Substitutions in a minibinder against an HTH-type transcriptional regulator

The target was an HTH-type transcriptional regulator from Halioxenophilus.

Target sequence: MSNDNLNEAEMQFVNAFSALLAPWGLAPATGKVLGFLFLKQKPVSVDEIAGALKMSRVGAWNSAKGLEAFGHIRSTTLSGTKKVLYSPSSDYSAVLVQQAQLIGSVGNLLRNCAENIAEDSEAMDALSKRAHVYTALCHSMITKLEELMAEVSKG

Starting sequence of the 68-residue minibinder: SEKISSPQAIKDLFDEIWEKFLEARKKSPEEQKKIFKELLEKADEFEPLDAAILKGVARSFFFVLRMQ

Co-folded model of the target and the binder:
């Protein structure tokens, strides 16, 4: 019973957390799921997510799968069962790595377009230059991640 | 109302985002929110794809900060 209900402060946290994610294009429900997982401090099932946030099981599952695909959360299966539990990624580097991978993938698509689809040399050159910029940004993201991890290791 | 698309401008804003993130780590949550909002507004001056990428960079760094 108590684990299925959020008090006023907890609900305010979940809603505020979701609002912080809105500029990323995430559905409000998805942002609430992530905020709830940070609040719980332990792995939780889709049923617990759905119950606490008053959403359908399917909606909770879709939100969790999306968050997992982007590295925000991770899943585990209880030993000897098929019950899947979700928790926030313990390594914030996963978020930066996933963003770097997205940027690199866009760069690769732009390069492929320049080489295989571009209608003239001006379009090819423009696409190639953008592809190069995005590849460089991907590498820069990884370098900044390495700097942040070195700080944590010293701390 | 012409949008920015130069490779150098994109790199410059990326570097500024990193610089502002390092500054924001030392500030209050309210100041962090203001800095983040200003970076998103700067990114909106870029072509749509570049803006989306630069906003994603800002969100990623400031997300790490908020989860700290």
């Amino acid at each position: 019973m108590s684990n299925d209900n959020l008090n006023e402060a907890e609900m305010q946290f979940v809603n505020a957390f979701s609002a912080l994610l809105a500029p990323w294009g995430l559905a409000p429900a998805t942002g609430k799921v992530l905020g709830f997982l940070f609040l719980k401090q332990k792995p939780v099932s889709v049923d617990e997510i759905a119950g606490a946030l008053k959403m359908s099981r399917v909606g909770a599952w879709n939100s969790a799968k999306g968050l997992e695909a982007f590295g925000h959360i991770r899943s585990t299966t209880l030993s000897g069962t098929k019950k899947v539990l979700y928790s926030p990624s313990s390594d914030y580097s996963a978020v930066l790595v996933q963003q770097a991978q997205l940027i690199g993938s866009v760069g690769n698509l732009l390069r492929n377009c320049a080489e295989n689809i571009a209608e003239d040399s001006e379009a090819m050159d423009a696409l190639s230059k953008r592809a190069h910029v995005y590849t460089a940004l991907c590498h820069s993201m990884i370098t900044k991640l390495e700097e942040l991890m070195a700080e944590v290791s010293k701390g | 109302s012409e949008k920015i698309s130069s490779p150098q401008a994109i790199k410059d804003l990326f570097d500024e985002i990193w610089e502002k993130f390092l500054e924001a780590r030392k500030k209050s949550p309210e100041e962090q929110k203001k800095i983040f909002k200003e970076l998103l507004e700067k990114a909106d001056e870029f072509e749509p794809l570049d803006a989306a990428i630069l906003k994603g960079v800002a969100r990623s760094f400031f997300f790490v900060l908020r989860m700290q």

All structures were predicted, and each effect came from comparing computed interfaces rather than from measurement.

The first candidate changed serine 60 to threonine, phenylalanine 61 to leucine and methionine 67 to leucine, all in the binder's third helix. Predicted binding moved neither up nor down appreciably, and the starting design remained the parent sequence. Thr60 added a hydrogen bond to target Gln99 and contact with Val95, but Leu61 kept only target Leu96 and Leu67 only Phe38. Binder Asp15 gained a salt bridge to target Lys144, while binder Arg25 lost its own to Glu151, so gains and losses may have cancelled.

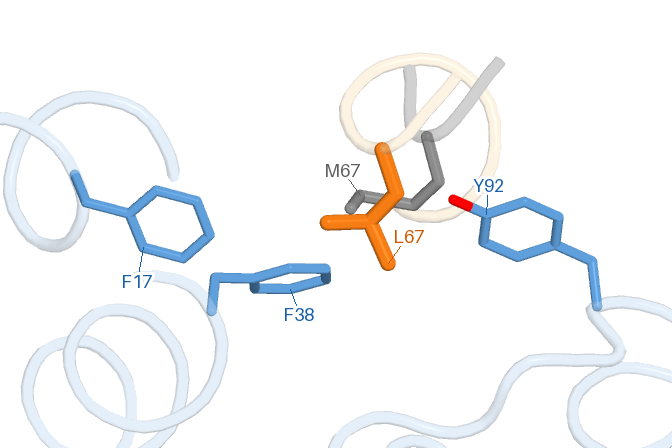
Methionine 67 to leucine, with the old side chain in gray, the new one in orange and target Phe17, Phe38 and Tyr92 in blue. Each close-up shows one of several predicted models, with close polar atoms joined by dashes; some don't hold up in repeat predictions, and the text doesn't count them.

The candidate carrying phenylalanine 14 to histidine, in the first helix, was computed to bind far less favorably than the parent sequence. Phe14 had rested against target Leu137, Ser140, Met141 and Lys144. With histidine the binder could not be placed reliably, suggesting that a smaller, polar ring suited this largely nonpolar patch poorly.

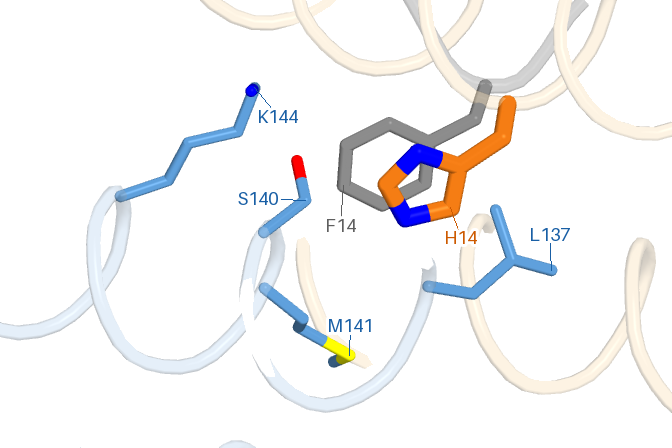
Phenylalanine 14 to histidine, beside target Leu137, Ser140, Met141 and Lys144.

Changing phenylalanine 14 to leucine lowered predicted affinity sharply. No dependable binding arrangement emerged. Leucine is also hydrophobic, so the target surface from Leu137 to Lys144 probably needed the breadth of a flat ring as well as an oily side chain.

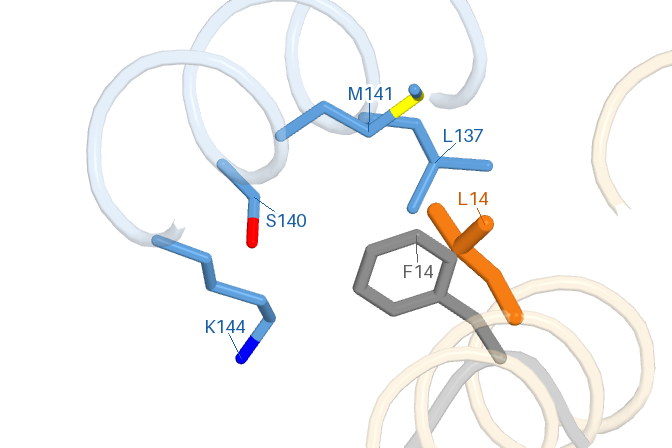
Phenylalanine 14 to leucine, with target Leu137, Ser140, Met141 and Lys144.

The binder was next modified through phenylalanine 14 to tyrosine, and its modelled affinity held about steady, leaving the parent sequence in place. Tyr14 still lay against target Leu137, Ser140 and Met141, and it formed hydrogen bonds to Ser140 and the Met141 backbone. The binder shifted, however, and lost contacts including that of its Pro7 with target Val133. Keeping the six-membered aromatic ring seemed to matter more than adding a hydroxyl.

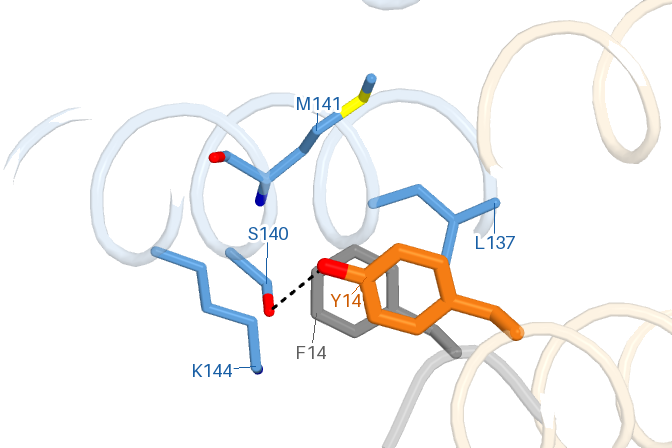
Phenylalanine 14 to tyrosine, near target Leu137, Ser140, Met141 and Lys144.

In terms of predicted binding, phenylalanine 14 to histidine together with phenylalanine 63 to tyrosine was a large step backward. Phe63, in the third helix, had contacted target Leu21, Leu34 and His72, and the new complex was too uncertain to interpret. His14 had been similarly damaging alone, so little could be learned about Tyr63.

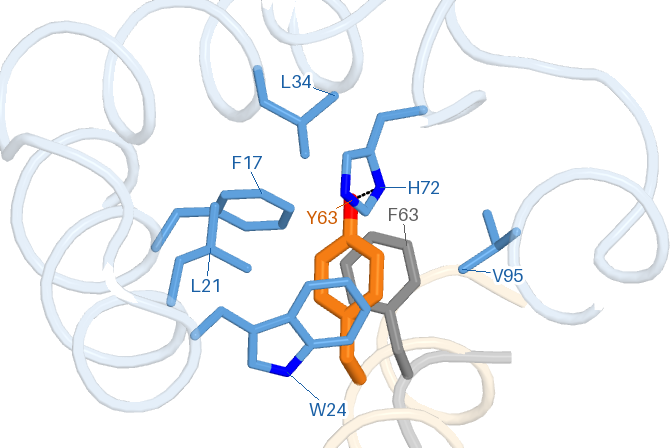
Phenylalanine 63 to tyrosine, among target Leu21, Trp24, Leu34 and His72.

Owing to valine 57 to leucine and arginine 66 to phenylalanine, both in the third helix, the modelled complex weakened. Val57 had sat against target Met141, while Arg66 had only grazed Leu20. Crowding by the longer leucine was one possibility, but the candidate had no trustworthy placement and neither substitution was tested alone.

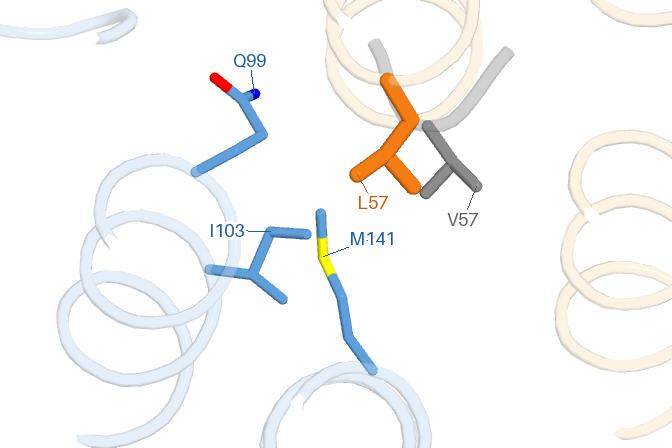
Valine 57 to leucine, with target Gln99, Ile103 and Met141.

Per the model, binding after lysine 33 to histidine moved upward, and this candidate became the parent sequence. Lys33, in the second helix, had made no lasting contact, whereas His33 settled against target Pro23. A compact ring can lie against proline more readily than a flexible, charged chain, which may have outweighed the lost contact between binder Met67 and target Phe17.

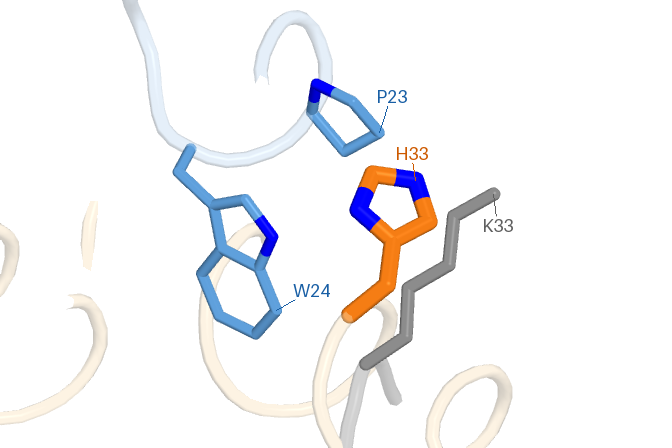
Lysine 33 to histidine, beside target Pro23 and Trp24.

Computationally, the binder carrying phenylalanine 63 to asparagine bound far less favorably than the parent sequence. Its position on the target became uncertain. A short polar amide presumably could not fill the space that the ring had occupied among target Leu21, Leu34 and His72, and would have been costly to bury there.

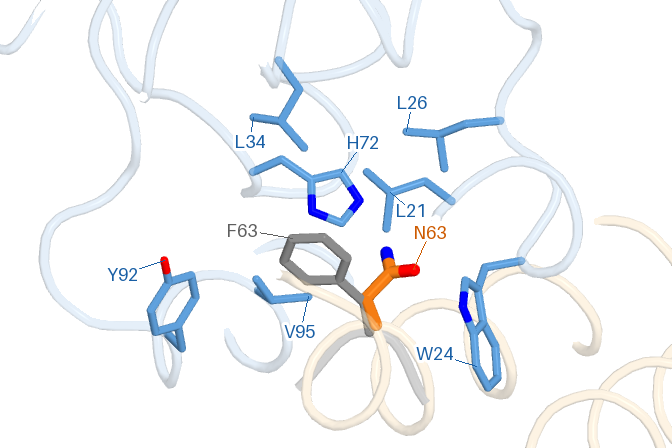
Phenylalanine 63 to asparagine, overlaid on the earlier pose, with target Leu21, Trp24, Leu34 and His72.

Together, phenylalanine 21 to valine and arginine 66 to glutamate lowered predicted affinity. In the first helix, the shorter Val21 scarcely reached target Leu148, which Phe21 had covered. Glu66 gave up the contact with target Trp24 that Arg66 made in the parent sequence, and only brushed Phe17 and Leu20. Either loss could have been responsible, and new contacts from binder Val64 to target Leu148 and Met149 evidently did not compensate.

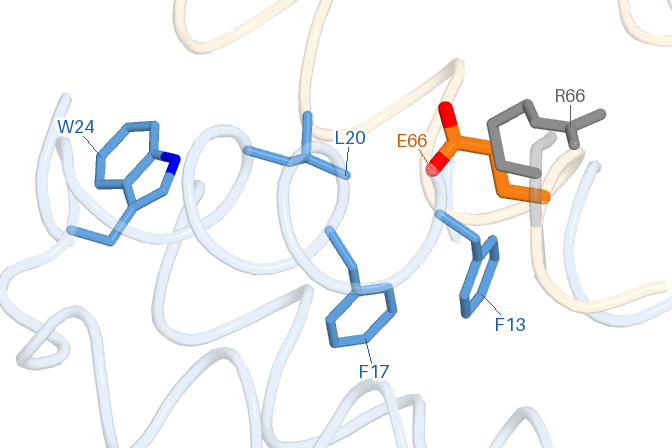
Arginine 66 to glutamate, near target Phe13, Phe17, Leu20 and Trp24.

With isoleucine 53 to alanine and arginine 66 to glutamine, the binder's expected affinity held roughly steady, and neither substitution was kept. Ala53, in the third helix, lost target Ile103 but retained Tyr134, to which the backbone of binder Leu49 gained a hydrogen bond. Gln66 still lay against target Trp24, suggesting that this contact did not require a positive charge.

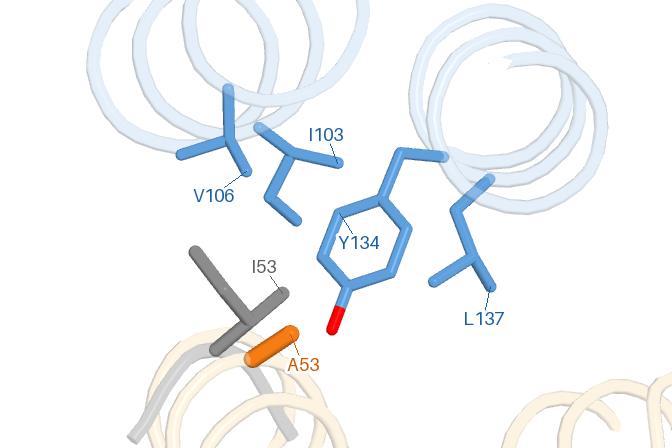
Isoleucine 53 to alanine, with target Ile103, Val106, Tyr134 and Leu137.

For modelled binding, valine 57 to glutamine was a major setback relative to the parent sequence. Both side chains only skimmed target Gln99, Ile103 and Met141, so the local contacts did not explain the result. Farther away, binder Phe14 lost target Ser140 and Lys144, and binder Arg25 lost its salt bridge to Glu151. A longer side chain may have disturbed how the helices were seated, which would also fit the candidate containing Leu57.

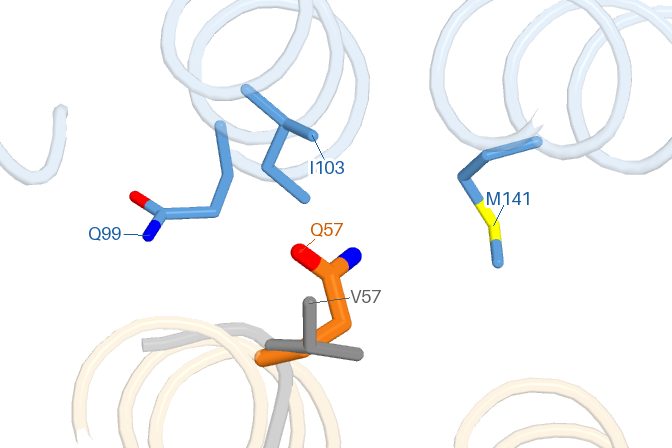
Valine 57 to glutamine, beside target Gln99, Ile103 and Met141.

Owing to phenylalanine 36 to tyrosine, phenylalanine 61 to arginine and methionine 67 to tryptophan, the predicted complex weakened greatly. Phe36, in the second helix, had touched target Trp24, Phe61 had spanned Leu96, Met141 and Lys144, and Met67 had met Phe38. No reliable arrangement remained. Arginine would have put a positive charge among nonpolar groups and near target Lys144, a plausible cause, although the bulky tryptophan or the added hydroxyl could have contributed.

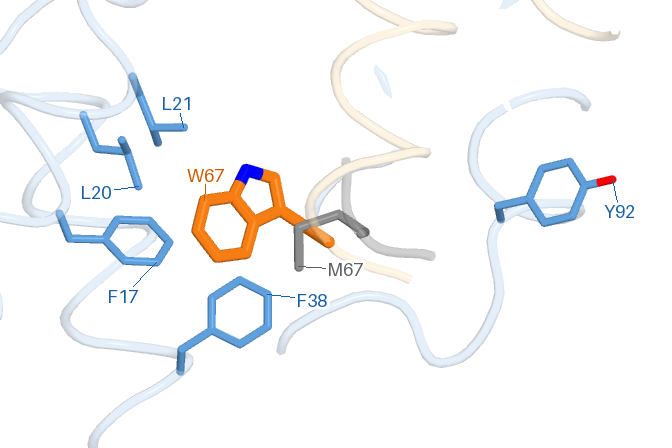
Methionine 67 to tryptophan, among target Phe17, Leu20, Leu21, Phe38 and Tyr92.

After glutamine 32 to serine and serine 60 to glutamate, computed binding moved downward. Position 32, in the second helix, went from no stable contact to a glancing one with target Trp24. Glu60 stayed against target Gln99 and added a hydrogen bond to His72, while binder Phe61 lost target Lys144. The new bond may not have repaid the cost of drawing a carboxylate out of water.

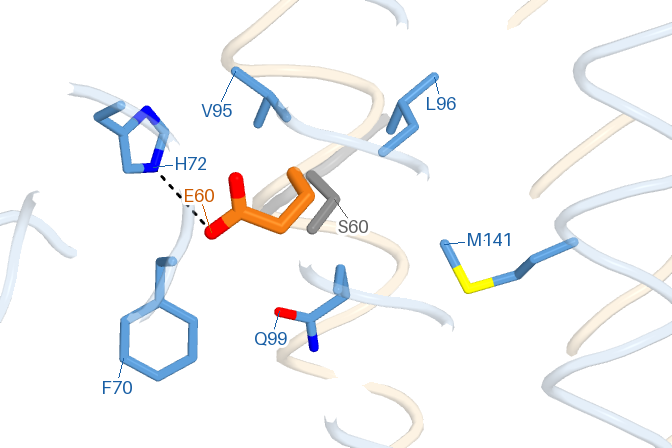
Serine 60 to glutamate, with target His72, Val95, Leu96 and Gln99.

The binder carrying arginine 25 to tyrosine was predicted to bind less favorably than the parent sequence. Arg25, in the first helix, had formed a salt bridge with target Glu151. The neutral Tyr25 found no consistent partner, and binder Phe61 again lost target Lys144. The charge pair therefore appeared to be a useful part of the interface.

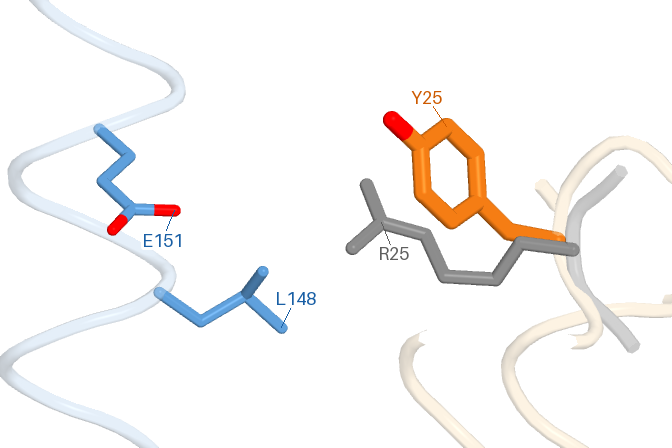
Arginine 25 to tyrosine, near target Leu148 and Glu151.

The combination of serine 5 to alanine, glycine 56 to lysine and phenylalanine 61 to lysine cut modelled affinity steeply. Ser5, in a loop, and Gly56, in the third helix, had made only marginal contact with target Arg130 and Gln99, respectively. The candidate could not be positioned with confidence. As with Arg61, a positive charge in place of the ring was a likely liability, though Lys56 might also have lacked room.

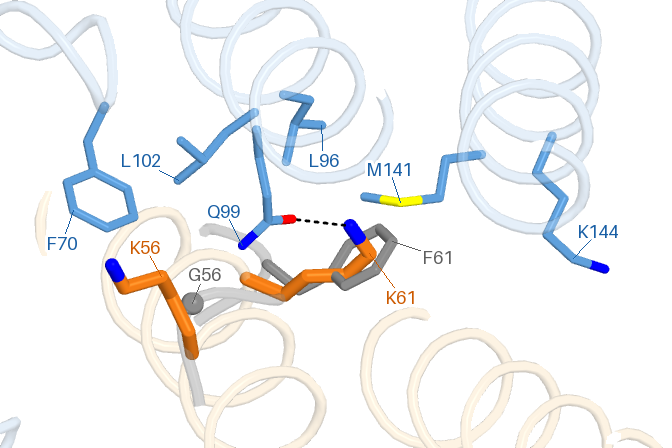
Phenylalanine 61 to lysine and glycine 56 to lysine, with target Leu96, Gln99, Met141 and Lys144.

When the binder was modified through leucine 49 to arginine and phenylalanine 63 to glutamine, its predicted affinity fell a long way. Leu49, in the third helix, had leaned on target Tyr134, and Phe63 on Leu21, Leu34 and His72. Both nonpolar side chains became polar, and no credible complex resulted. The outcome with Asn63 suggested that losing the ring could have been enough, leaving the role of Arg49 unresolved.

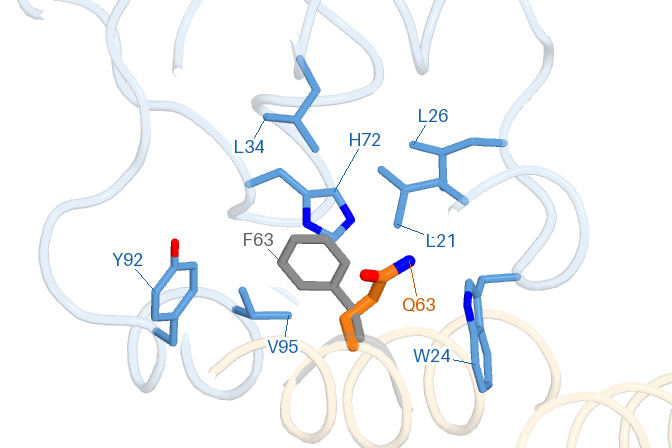
Phenylalanine 63 to glutamine, overlaid on the earlier pose, with target Leu21, Trp24, Leu34 and His72.

In terms of computed binding, aspartate 50 to threonine was a large step backward. Asp50, in the third helix, had made a salt bridge with target Arg130 and hydrogen bonds to Tyr134 through both side chain and backbone. Threonine has no charge to pair with arginine, and the binder no longer had a well-defined placement, implying that this polar network helped anchor it.

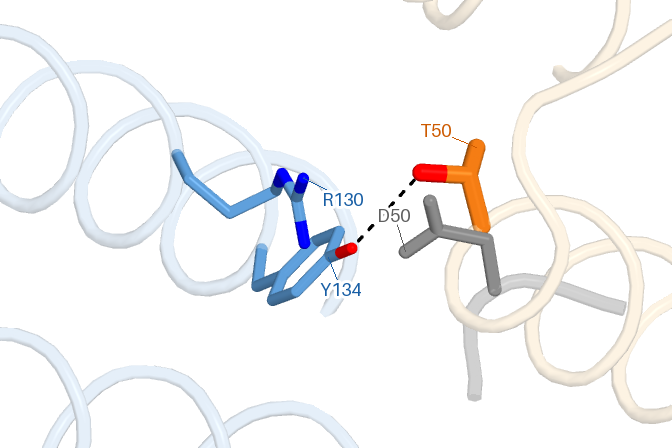
Aspartate 50 to threonine, beside target Arg130 and Tyr134.

Owing to lysine 11 to tyrosine and phenylalanine 61 to leucine, the modelled complex strengthened, and both substitutions joined His33 in the parent sequence. Lys11, in the first helix, had lacked a regular partner, whereas Tyr11 covered target Val133, Ala136 and Leu137. Leu61 kept target Leu96 but released Met141 and Lys144. Binder Asp15 gained a salt bridge to that lysine, and binder Trp18 exchanged target Leu148 for Leu145. Those same shifts had accompanied Leu61 in the first candidate without a net gain, so the new ring on a nonpolar patch may have made the difference, although neither substitution was isolated.

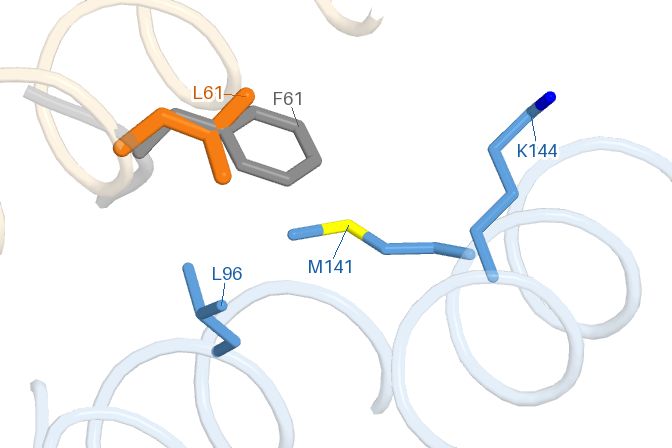
Phenylalanine 61 to leucine, with target Leu96, Met141 and Lys144.

Per the model, binding after phenylalanine 62 to tryptophan, arginine 66 to leucine and methionine 67 to isoleucine moved upward, and all three third-helix substitutions were kept. Trp62 and Leu66 contacted target Trp24 as their predecessors had, but offered it a broader ring and an uncharged neighbor. Ile67 retained target Phe38 and traded Phe17 for Ser90 and Tyr92. Binder His33, Leu40 and Leu49 picked up target Leu20, Pro23 and Val106, respectively, while losses included binder Phe36 against target Trp24. A closer nonpolar fit was a reasonable explanation, but no single substitution could be credited.

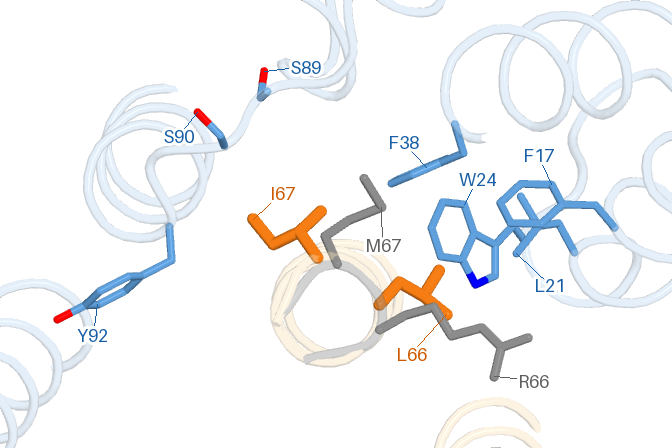
Methionine 67 to isoleucine and arginine 66 to leucine, with the old binder overlaid on the new pose, near target Phe17, Trp24, Phe38, Ser90 and Tyr92.

That candidate was the best overall, with a confidently modelled interface and predicted binding far better than that of the starting design. It carried Tyr11, His33, Leu61, Trp62, Leu66 and Ile67.

Final sequence: SEKISSPQAIYDLFDEIWEKFLEARKKSPEEQHKIFKELLEKADEFEPLDAAILKGVARSLWFVLLIQ

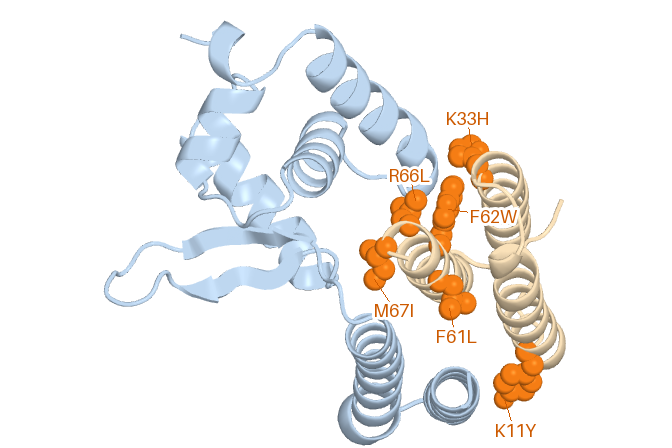
The final complex, with the target in pale blue, the binder in pale orange and side chains that differ from the start as orange spheres.

Against this target, the predictions favored a broad nonpolar interface supported by salt bridges. The binder did best with phenylalanine or tyrosine at position 14, against target Leu137 and Met141, and with phenylalanine at 63, near target His72. Binder Asp50 and Arg25 were worth preserving opposite target Arg130 and Glu151, as was the compact Val57. Gains came with histidine at 33, with tyrosine at 11 alongside leucine at 61, and with tryptophan, leucine and isoleucine together at 62, 66 and 67, facing target Trp24 and Phe38. The predictions disfavored histidine or leucine at 14, polar amides at 57 or 63, and removal of the charge at 25 or 50. Less certainly, since these were tested only in combinations, they also disfavored a positive charge at 61, glutamate at 60 or 66, and a smaller side chain at 21.